The starting design is a 72-residue minibinder that lays two helices against its target, a ubiquitin-like protease family domain-containing protein from Acereae, possibly just one domain of it. Every structure and outcome here is a model's prediction, unverified by experiment.

Target sequence: MIKKILFPANVNGNHWVAVEVDLNERVIKVYDSKPDAYNVDQILKWATCLRKMVSSLLVHVMLDTYTDPSSFTVERPKEGVPCQENQSDCGVFTLKFLEYLWARKEFDFD

Starting design: DEEEEEEEEDEEEVLEFLDQNLKILKILVKRLKRQLKDEDESEEERRYLREFLRSFMISIDLVEEQAARVQQ

Co-folded model of the target and the binder:
């Protein structure tokens, strides 16, 4: 049974990323085509609200089990993740990330 | 025949994944809308909630579009 959520997100109104939440492993992966736009600490701060939301979702789905928001780790994988060459492509890359992740395919575009 | 059968199983897995994603996203949207009505939330927290609400609503549209494409 697959328990992952995939969605695009706009960091601070100016940068699109693809987000994968693995509810089983409690890992949030941020697929980011321009990782120099925000450093890891900025991504972690941005994700604080998301960690609360997904933890609350697990309690709702599991009907009594408290889940600490800190049990979700946030990662920004770099290996095998294509990077954009210009400043304006993050939306296009985000849609391609989602398309490949939904199809359960490894990224093979640039 | 065997290749066709494997492709149908992969398609079914993808469609099931998209359907589960869609159901969860709809739950999140409903919960976020309720949370935004809560006057105890700080303005900073409300801004994050609105950003994620917009993202989840966009994602619902994209998931529905992708599911239609897979079925074609």
């Amino acid at each position: 049974m697959i328990k992952k959520i995939l969605f695009p997100a706009n960091v601070n109104g100016n940068h699109w990323v693809a987000v994968e939440v693995d509810l089983n492993e409690r890992v949030i992966k941020v697929y980011d085509s321009k990782p120099d736009a925000y450093n890891v600490d900025q991504i972690l701060k941005w994700a604080t609200c998301l960690r609360k939301m997904v933890s609350s979702l697990l309690v709702h789905v599991m009907l009594d089990t408290y889940t600490d928001p800190s049990s979700f780790t946030v990662e920004r994988p770099k290996e095998g993740v294509p990077c954009q060459e210009n400043q304006s492509d993050c939306g296009v890359f985000t849609l391609k990330f989602l398309e490949y992740l939904w199809a359960r395919k490894e990224f093979d575009f640039d | 025949d065997e290749e066709e059968e494997e492709e149908e199983e992969d398609e079914e897995e993808v469609l099931e994944f998209l359907d589960q994603n869609l159901k969860i996203l709809k739950i999140l949207v409903k919960r976020l809308k309720r949370q935004l009505k809560d006057e105890d939330e700080s303005e900073e927290e409300r801004r994050y909630l609105r950003e994620f609400l917009r993202s989840f609503m966009i994602s619902i549209d994209l998931v529905e579009e992708q599911a239609a494409r897979v079925q074609q």

The binder's first helix runs past target Ile2, Ile5 and Leu57. Its second covers target Phe7, Pro8, Trp46 and Cys49, and both reach target Met53 and Trp102. Each design is compared with the reference, the best so far, initially the starting design. Replaced residues always belong to the binder, and the partners they touch belong to the target.

## Design 1

Q: In Glu2Leu + Ser55Asp + Gln66Arg, Glu2 has no steady partner, Ser55 hydrogen-bonds to the backbone of target Pro8, and Gln66 rests on Trp102. Predict the consequence for target engagement.

A: Probably stronger engagement, and this becomes the reference. Asp55 packs against Pro8 and Ala9 and hydrogen-bonds to the Asn10 backbone. Arg66 keeps Trp102 and adds a salt bridge to Glu99, while Leu2 makes no steady contact. The new polar pairings plausibly help, though neither is tested alone.

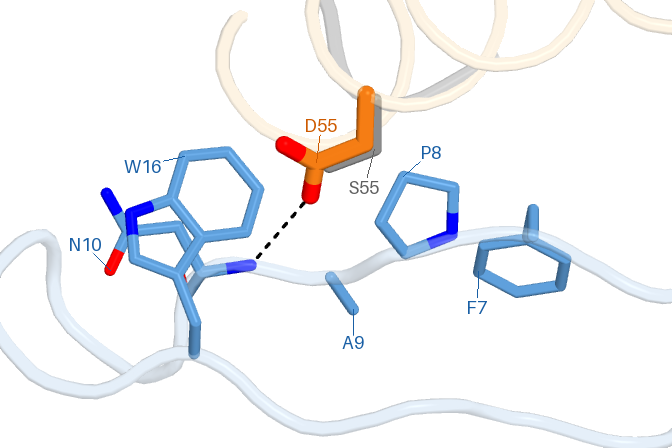
Ser55Asp beside target Pro8, Ala9 and Asn10, with the old side chain gray, the new one orange and target residues blue. These views use one predicted model apiece and draw its polar contacts as dashes; the description keeps to bonds found in a majority of the models.

## Design 2

Q: Ile27 touches target Val61, Glu45 grazes Lys52, Glu51 grazes Asn10 and Asn12, and Arg66 meets Glu99 and Trp102. What does Ile27Val + Glu45Asp + Glu51Leu + Arg66Met do to affinity?

A: It lowers predicted affinity sharply. Val27, Asp45 and Leu51 lack steady partners, and Met66 touches Glu99 and Trp102 but cannot form a salt bridge. Binder Tyr48 and Leu49 also lose target Trp46 and Cys49, respectively, so the cost may be widely spread.

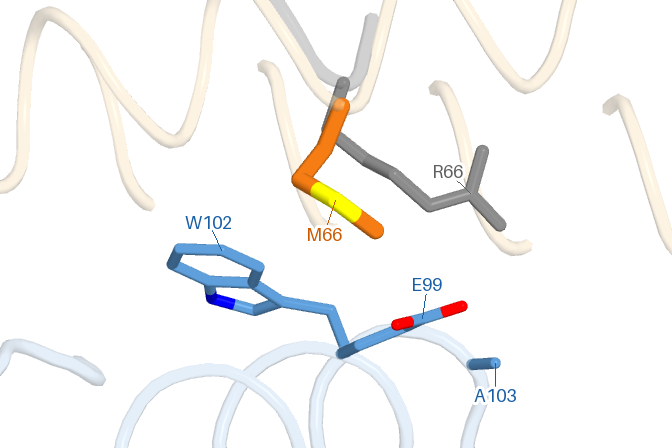
Arg66Met near target Glu99 and Trp102.

## Design 3

Q: Leu18 lies on target Trp102, Asp55 holds Pro8 through Asn10, and Ile58 brushes Pro8 and Trp16. Could you tell me whether Leu18Lys + Asp55Glu + Ile58Phe loses or gains affinity?

A: It is predicted to lose a great deal, and no reliable placement emerges. Lysine may bring an unwelcome charge to Trp102, or glutamate may be too long for aspartate's backbone bond.

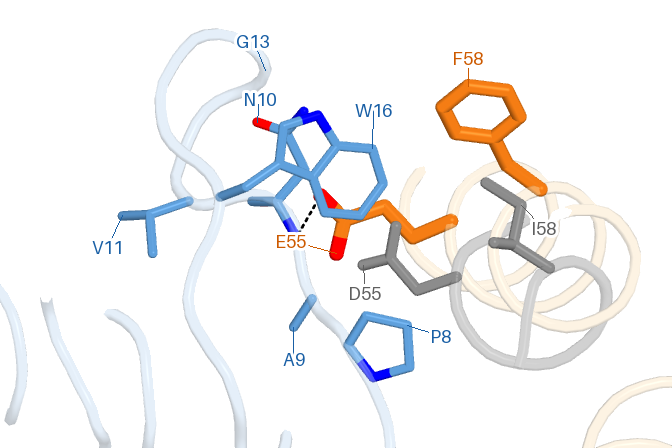
Asp55Glu and Ile58Phe near target Pro8, Asn10 and Trp16.

## Design 4

Q: Phe17 covers target Ile2, Lys4, Leu6 and Trp102, while Arg31 hydrogen-bonds to Ser56 and touches His60. Predict how Phe17Glu + Arg31Ile affects engagement.

A: Probably weaker engagement. Glu17 forms a salt bridge with Arg104, and Ile31 lies against Ser56, Leu57 and His60. In this setting, these contacts apparently fail to repay the lost aromatic packing and hydrogen bond.

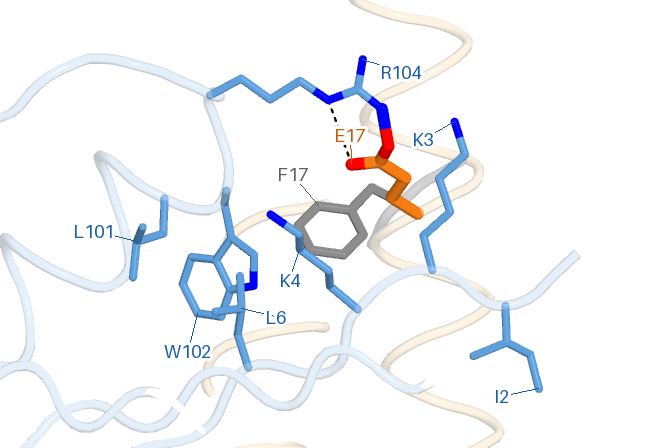
Phe17Glu among target Ile2, Lys4, Leu6, Trp102 and Arg104.

## Design 5

Q: Asn21 touches target Ile5 and hydrogen-bonds to the Leu6 backbone, and Arg31 meets Ser56 and His60. What does Asn21Met + Arg31Lys do to affinity?

A: Predicted affinity falls steeply, with no dependable binding arrangement. Methionine cannot reproduce asparagine's hydrogen bond to the target strand, a plausible cause, although Lys31 may contribute.

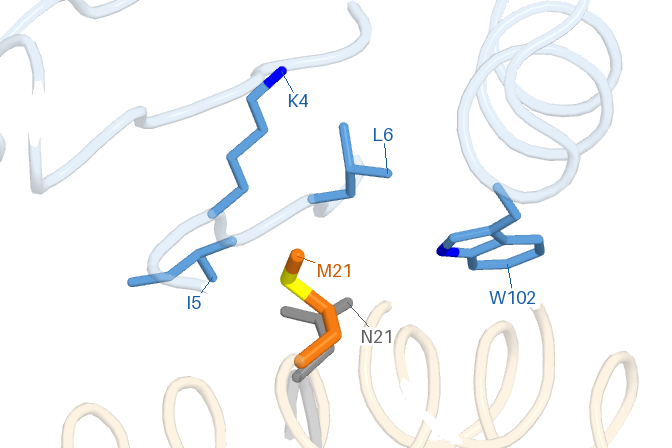
Asn21Met, overlaid on the reference's pose, near target Ile5 and Leu6.

## Design 6

Q: Phe17 and Arg31 sit as before, Ile24 touches target Ile5, and Leu32 touches Met53. Would Phe17Glu + Ile24Lys + Arg31Ile + Leu32Ala lose or gain affinity?

A: It gains predicted affinity and becomes the reference. Glu17 pairs with Arg104, and Lys24 hydrogen-bonds to the Ile2 backbone while lying along Ile5 and Leu23. Ile31 covers Met53, Ser56 and Leu57, and Ala32 only skims Met53.

Adding Ile24Lys and Leu32Ala thus reverses the outcome of Design 4. Lysine may supply an anchor, or alanine may make room for Ile31 at Met53.

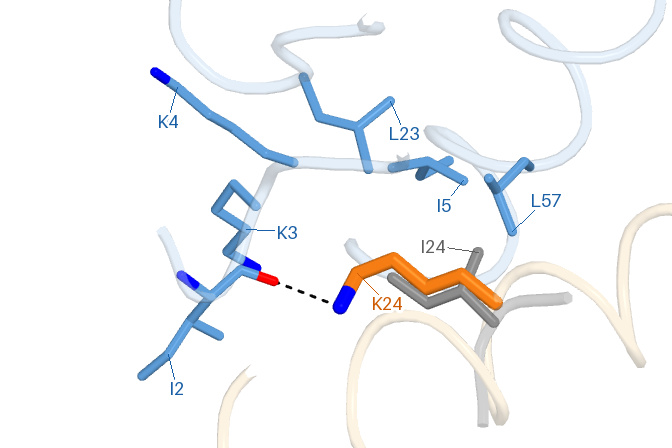
Ile24Lys beside target Ile2, Ile5 and Leu23.

## Design 7

Q: Leu25 nestles against target Ile5 and Phe7, and Arg66 rests on Trp102. Predict the effect of Leu25Asp + Arg66Tyr on engagement.

A: Probably much weaker engagement, and the binder's position becomes uncertain. Burying aspartate against nonpolar side chains is likely costly, though Tyr66 could share the blame.

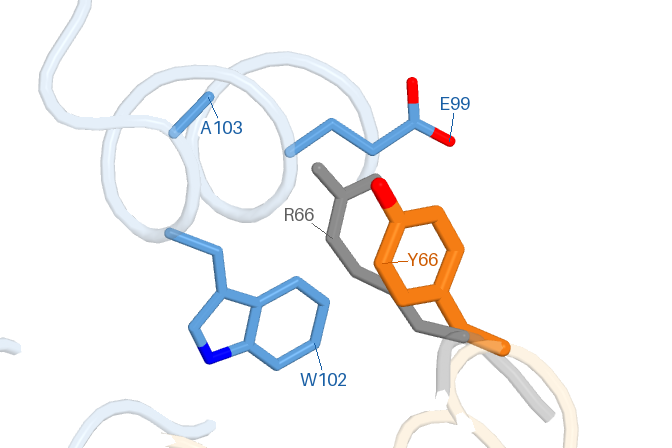
Arg66Tyr, overlaid on the reference's pose, near target Glu99 and Trp102.

## Design 8

Q: Leu18 and Arg66 touch target Trp102, Glu51 touches Asn12, and Asp55 holds Pro8 through Asn10. How does Leu18Tyr + Glu51Asn + Asp55Trp + Arg66Asn change affinity?

A: It lowers modelled affinity greatly. Tyr18 and Asn51 have no steady partners, and Asn66 scarcely reaches Trp102. Trp55 spreads over Pro8, Ala9, Asn10 and Trp16 without the backbone bond. Binder Asn21 also loses Ile5 and Leu6, and binder Glu13 loses Arg104, suggesting that the added bulk shifts the first helix.

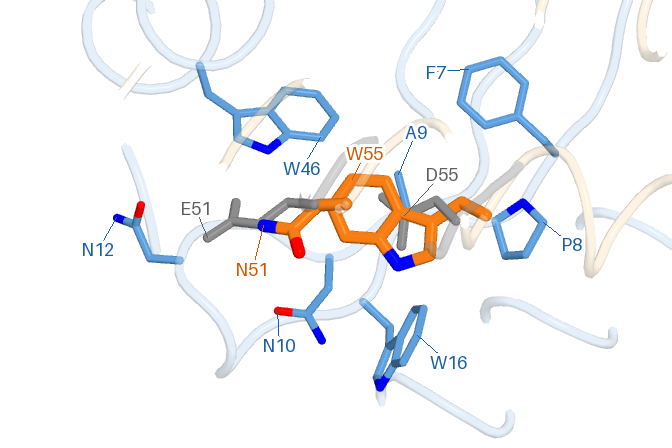
Asp55Trp and Glu51Asn near target Pro8, Asn10, Asn12 and Trp16.

## Design 9

Q: Asp1 has no steady partner, while Ser59 hydrogen-bonds to the backbone of target Leu6 and touches Phe7 and Pro8. Please tell me whether Asp1Asn + Ser59Gly loses or gains affinity.

A: It is expected to gain, and it becomes the reference. Asn1 stays free, and Gly59 gives up the hydrogen bond, just grazing Phe7 and Pro8. Binder Phe56 gains Leu50 and binder Ile58 gains Pro8 and Trp16, though binder Phe52 loses Phe7. Removing the side chain may let the helix settle more snugly, but Ser59Gly is not tested alone.

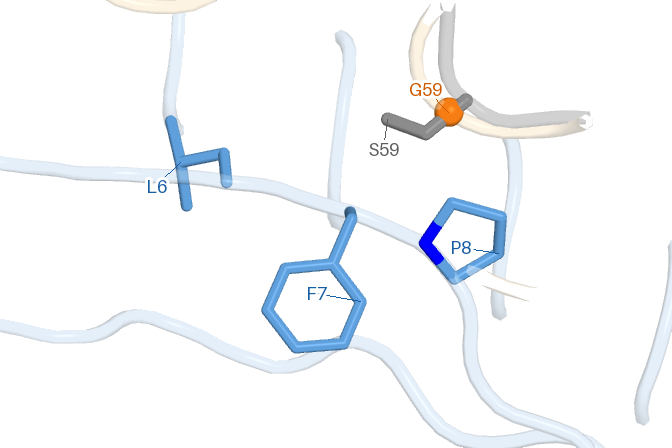
Ser59Gly beside target Leu6, Phe7 and Pro8.

## Design 10

Q: Val14 has no steady partner, Glu44 forms a salt bridge with target Lys45, and Ile58 sits against Pro8 and Trp16. Predict the consequence of Val14Arg + Glu44Asp + Ile58Phe.

A: Probably no change in engagement, so the reference stays. Arg14 remains free, Asp44 loses the bridge, and Phe58 keeps isoleucine's partners. Binder Lys24 regains its bond to the Ile2 backbone, so small effects may cancel.

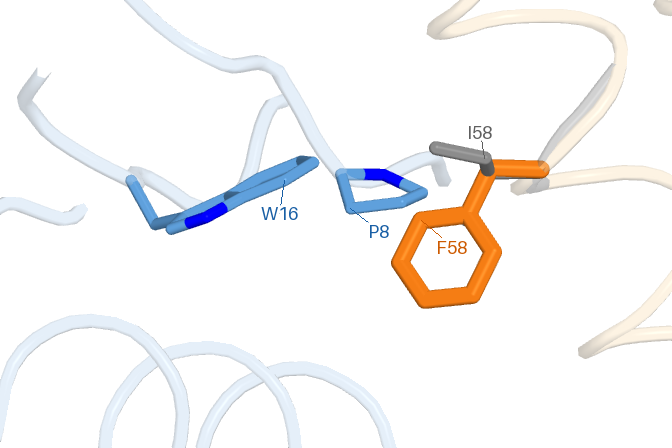
Ile58Phe against target Pro8 and Trp16.

## Design 11

Q: Starting again from the free Val14 and from Glu44 paired with target Lys45, what does Val14Arg + Glu44Asp do to affinity?

A: Nothing meaningful; predicted affinity holds steady. Neither new residue has a steady partner, and binder Lys24 again bonds to Ile2. Comparison with Design 10 suggests that Ile58Phe itself makes little difference.

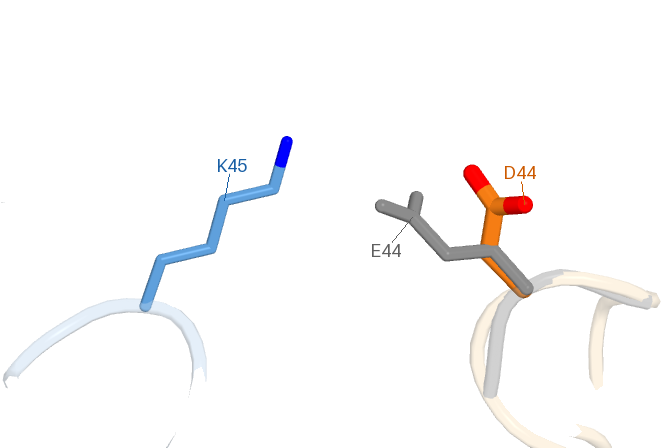
Glu44Asp near target Lys45.

## Design 12

Q: Glu17 meets target Ile2 and Arg104, Leu18 touches Trp102, Glu51 skims Asn10, Asn12 and Gly13, and Phe56 contacts Phe7, Leu50 and Met53. Does Glu17Arg + Leu18Phe + Glu51Pro + Phe56His lose or gain affinity?

A: The prediction is a heavy loss, with no trustworthy placement. Proline may disrupt the second helix, histidine may be too polar for its nonpolar surroundings, and Phe18 may crowd Trp102. Their shares cannot be separated from that of Arg17.

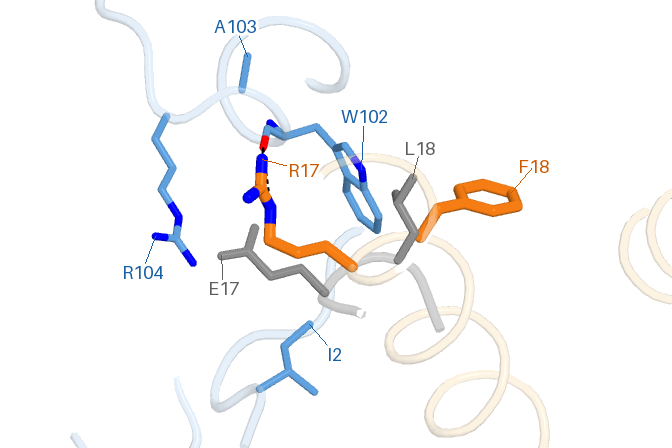
Glu17Arg and Leu18Phe near target Ile2, Trp102 and Arg104.

## Design 13

Q: Gln35 brushes target Lys52, Met53 and Ser56, and Glu64 has no steady partner. Predict how Gln35Ile + Glu64Lys affects engagement.

A: Probably no change. Ile35 only skims Lys52 and Met53, and Lys64 stays free, so both positions seem peripheral. A new salt bridge from binder Glu41 to target Lys52 brings no evident benefit.

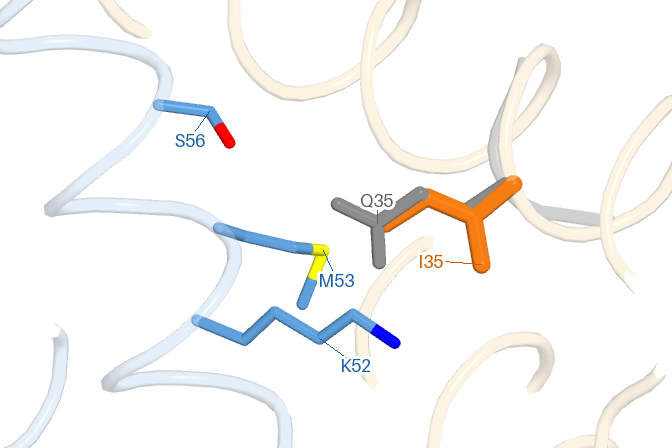
Gln35Ile near target Lys52, Met53 and Ser56.

## Design 14

Q: Tyr48 lies against target Trp46 and Cys49, and Ile58 against Pro8 and Trp16. What does Tyr48Ile + Ile58Phe do to affinity?

A: Computed affinity stays about level. Ile48 keeps only Cys49, and Phe58 keeps both partners. Binder Glu51 gains Asn12, while binder Glu44 loses Lys45. The aromatic ring at position 48 appears dispensable.

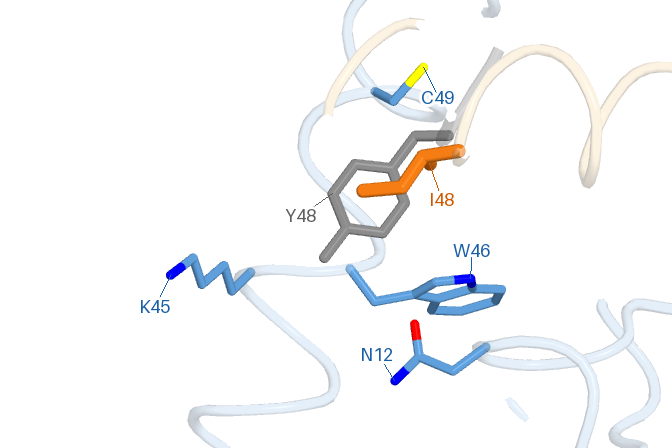
Tyr48Ile beside target Trp46 and Cys49.

## Design 15

Q: Glu17 meets target Ile2 and Arg104, Lys24 touches Ile5 and Leu23, Gln35 brushes Lys52, Met53 and Ser56, and Tyr48 touches Trp46 and Cys49. Could you say whether Glu17Lys + Lys24Tyr + Gln35Glu + Tyr48Leu loses or gains affinity?

A: Neither gain nor loss is predicted. Lys17 puts a like charge near Arg104, Glu35 is free, and Leu48 keeps only Cys49. Tyr24 adds Leu57 and Val61 to lysine's partners, perhaps offsetting those losses. Charge reversal at position 17 therefore seems insufficient to explain Design 12.

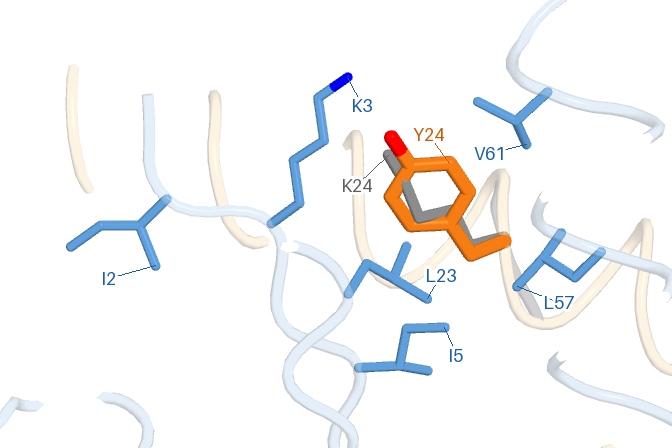
Lys24Tyr among target Ile5, Leu23, Leu57 and Val61.

## Design 16

Q: Glu6 and Val14 lack steady partners, and Ile58 touches target Pro8 and Trp16. Predict the consequence of Glu6Leu + Val14Arg + Ile58Phe.

A: Probably unchanged engagement. Leu6 and Arg14 remain free, and Phe58 covers the same partners. Binder Lys24 bonds to Ile2 as binder Glu17 leaves it, possibly an even exchange.

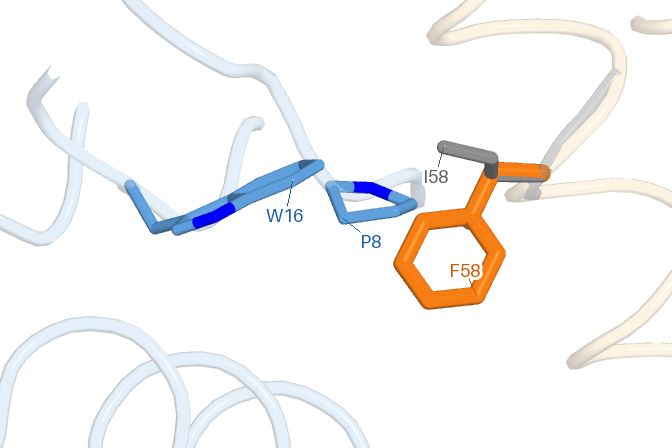
Ile58Phe beside target Pro8 and Trp16.

## Design 17

Q: Glu16 grazes target Ile2, Leu25 packs against Ile5 and Phe7, Glu45 pairs with Lys52, and Asp55 holds Pro8 through Asn10. What does Glu16Leu + Leu25Val + Glu45Gln + Asp55Met do to affinity?

A: It lowers predicted affinity substantially. Leu16 is free, the shorter Val25 only skims Ile5, Leu6 and Phe7, and Gln45 loses the salt bridge. Met55 touches Ala9, Asn10 and Trp16 without the backbone bond. Binder residues 17, 21 and 24 also shed contacts, suggesting that both helices loosen.

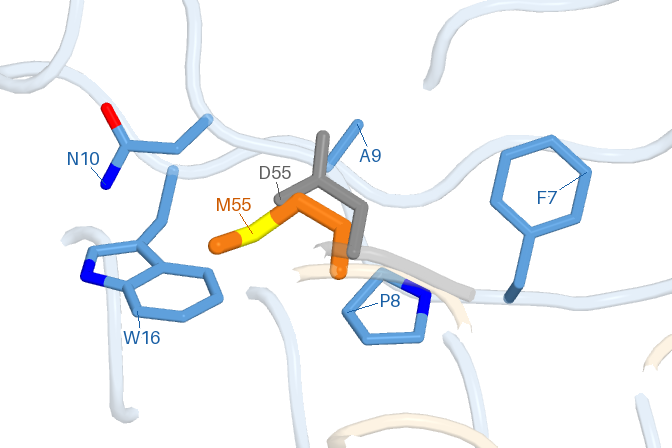
Asp55Met near target Ala9, Asn10 and Trp16.

## What this target wants

Design 9 is the best overall and is predicted to bind far better than the starting design. It carries Asp1Asn + Glu2Leu + Phe17Glu + Ile24Lys + Arg31Ile + Leu32Ala + Ser55Asp + Ser59Gly + Gln66Arg.

Final design: NLEEEEEEEDEEEVLEELDQNLKKLKILVKIAKRQLKDEDESEEERRYLREFLRDFMIGIDLVEERAARVQQ

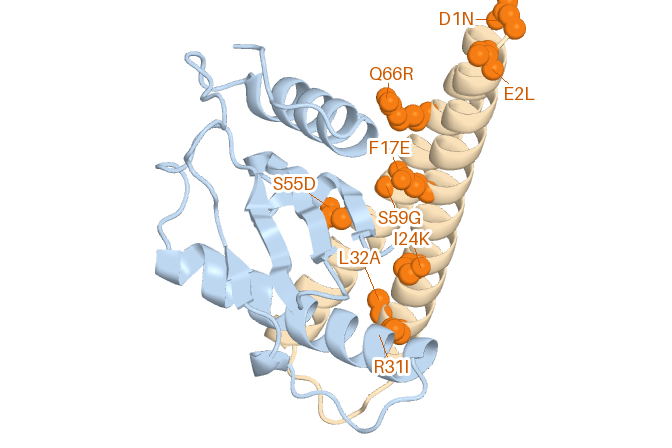
The whole final complex, with the target pale blue, the binder pale orange and side chains that differ from the start as orange spheres.

The predictions favor a nonpolar core. Binder Leu25, Leu28, Ile31, Phe52 and Phe56 cover the target surface around Ile5, Phe7, Leu50, Met53 and Leu57, while binder Leu18 and Arg66 rest on target Trp102. They also favor short polar side chains that reach the target's backbone: binder Asn21 for Leu6, and binder Asp55 for Asn10. Small residues at binder positions 32 and 59 accompany predicted gains.

The rim appears more forgiving. Binder position 58 accepts isoleucine or phenylalanine, 48 accepts tyrosine, isoleucine or leucine, and 24 accepts lysine or tyrosine. The salt bridges from binder positions 17 and 44 can be lost in designs that fare about as well.

The predictions argue against charge or bulk at binder position 18, a charged or shorter residue at 25, longer side chains at 21 and 55, proline at 51, histidine at 56, and giving up Arg66. These warnings all come from combined replacements, so each remains an inference.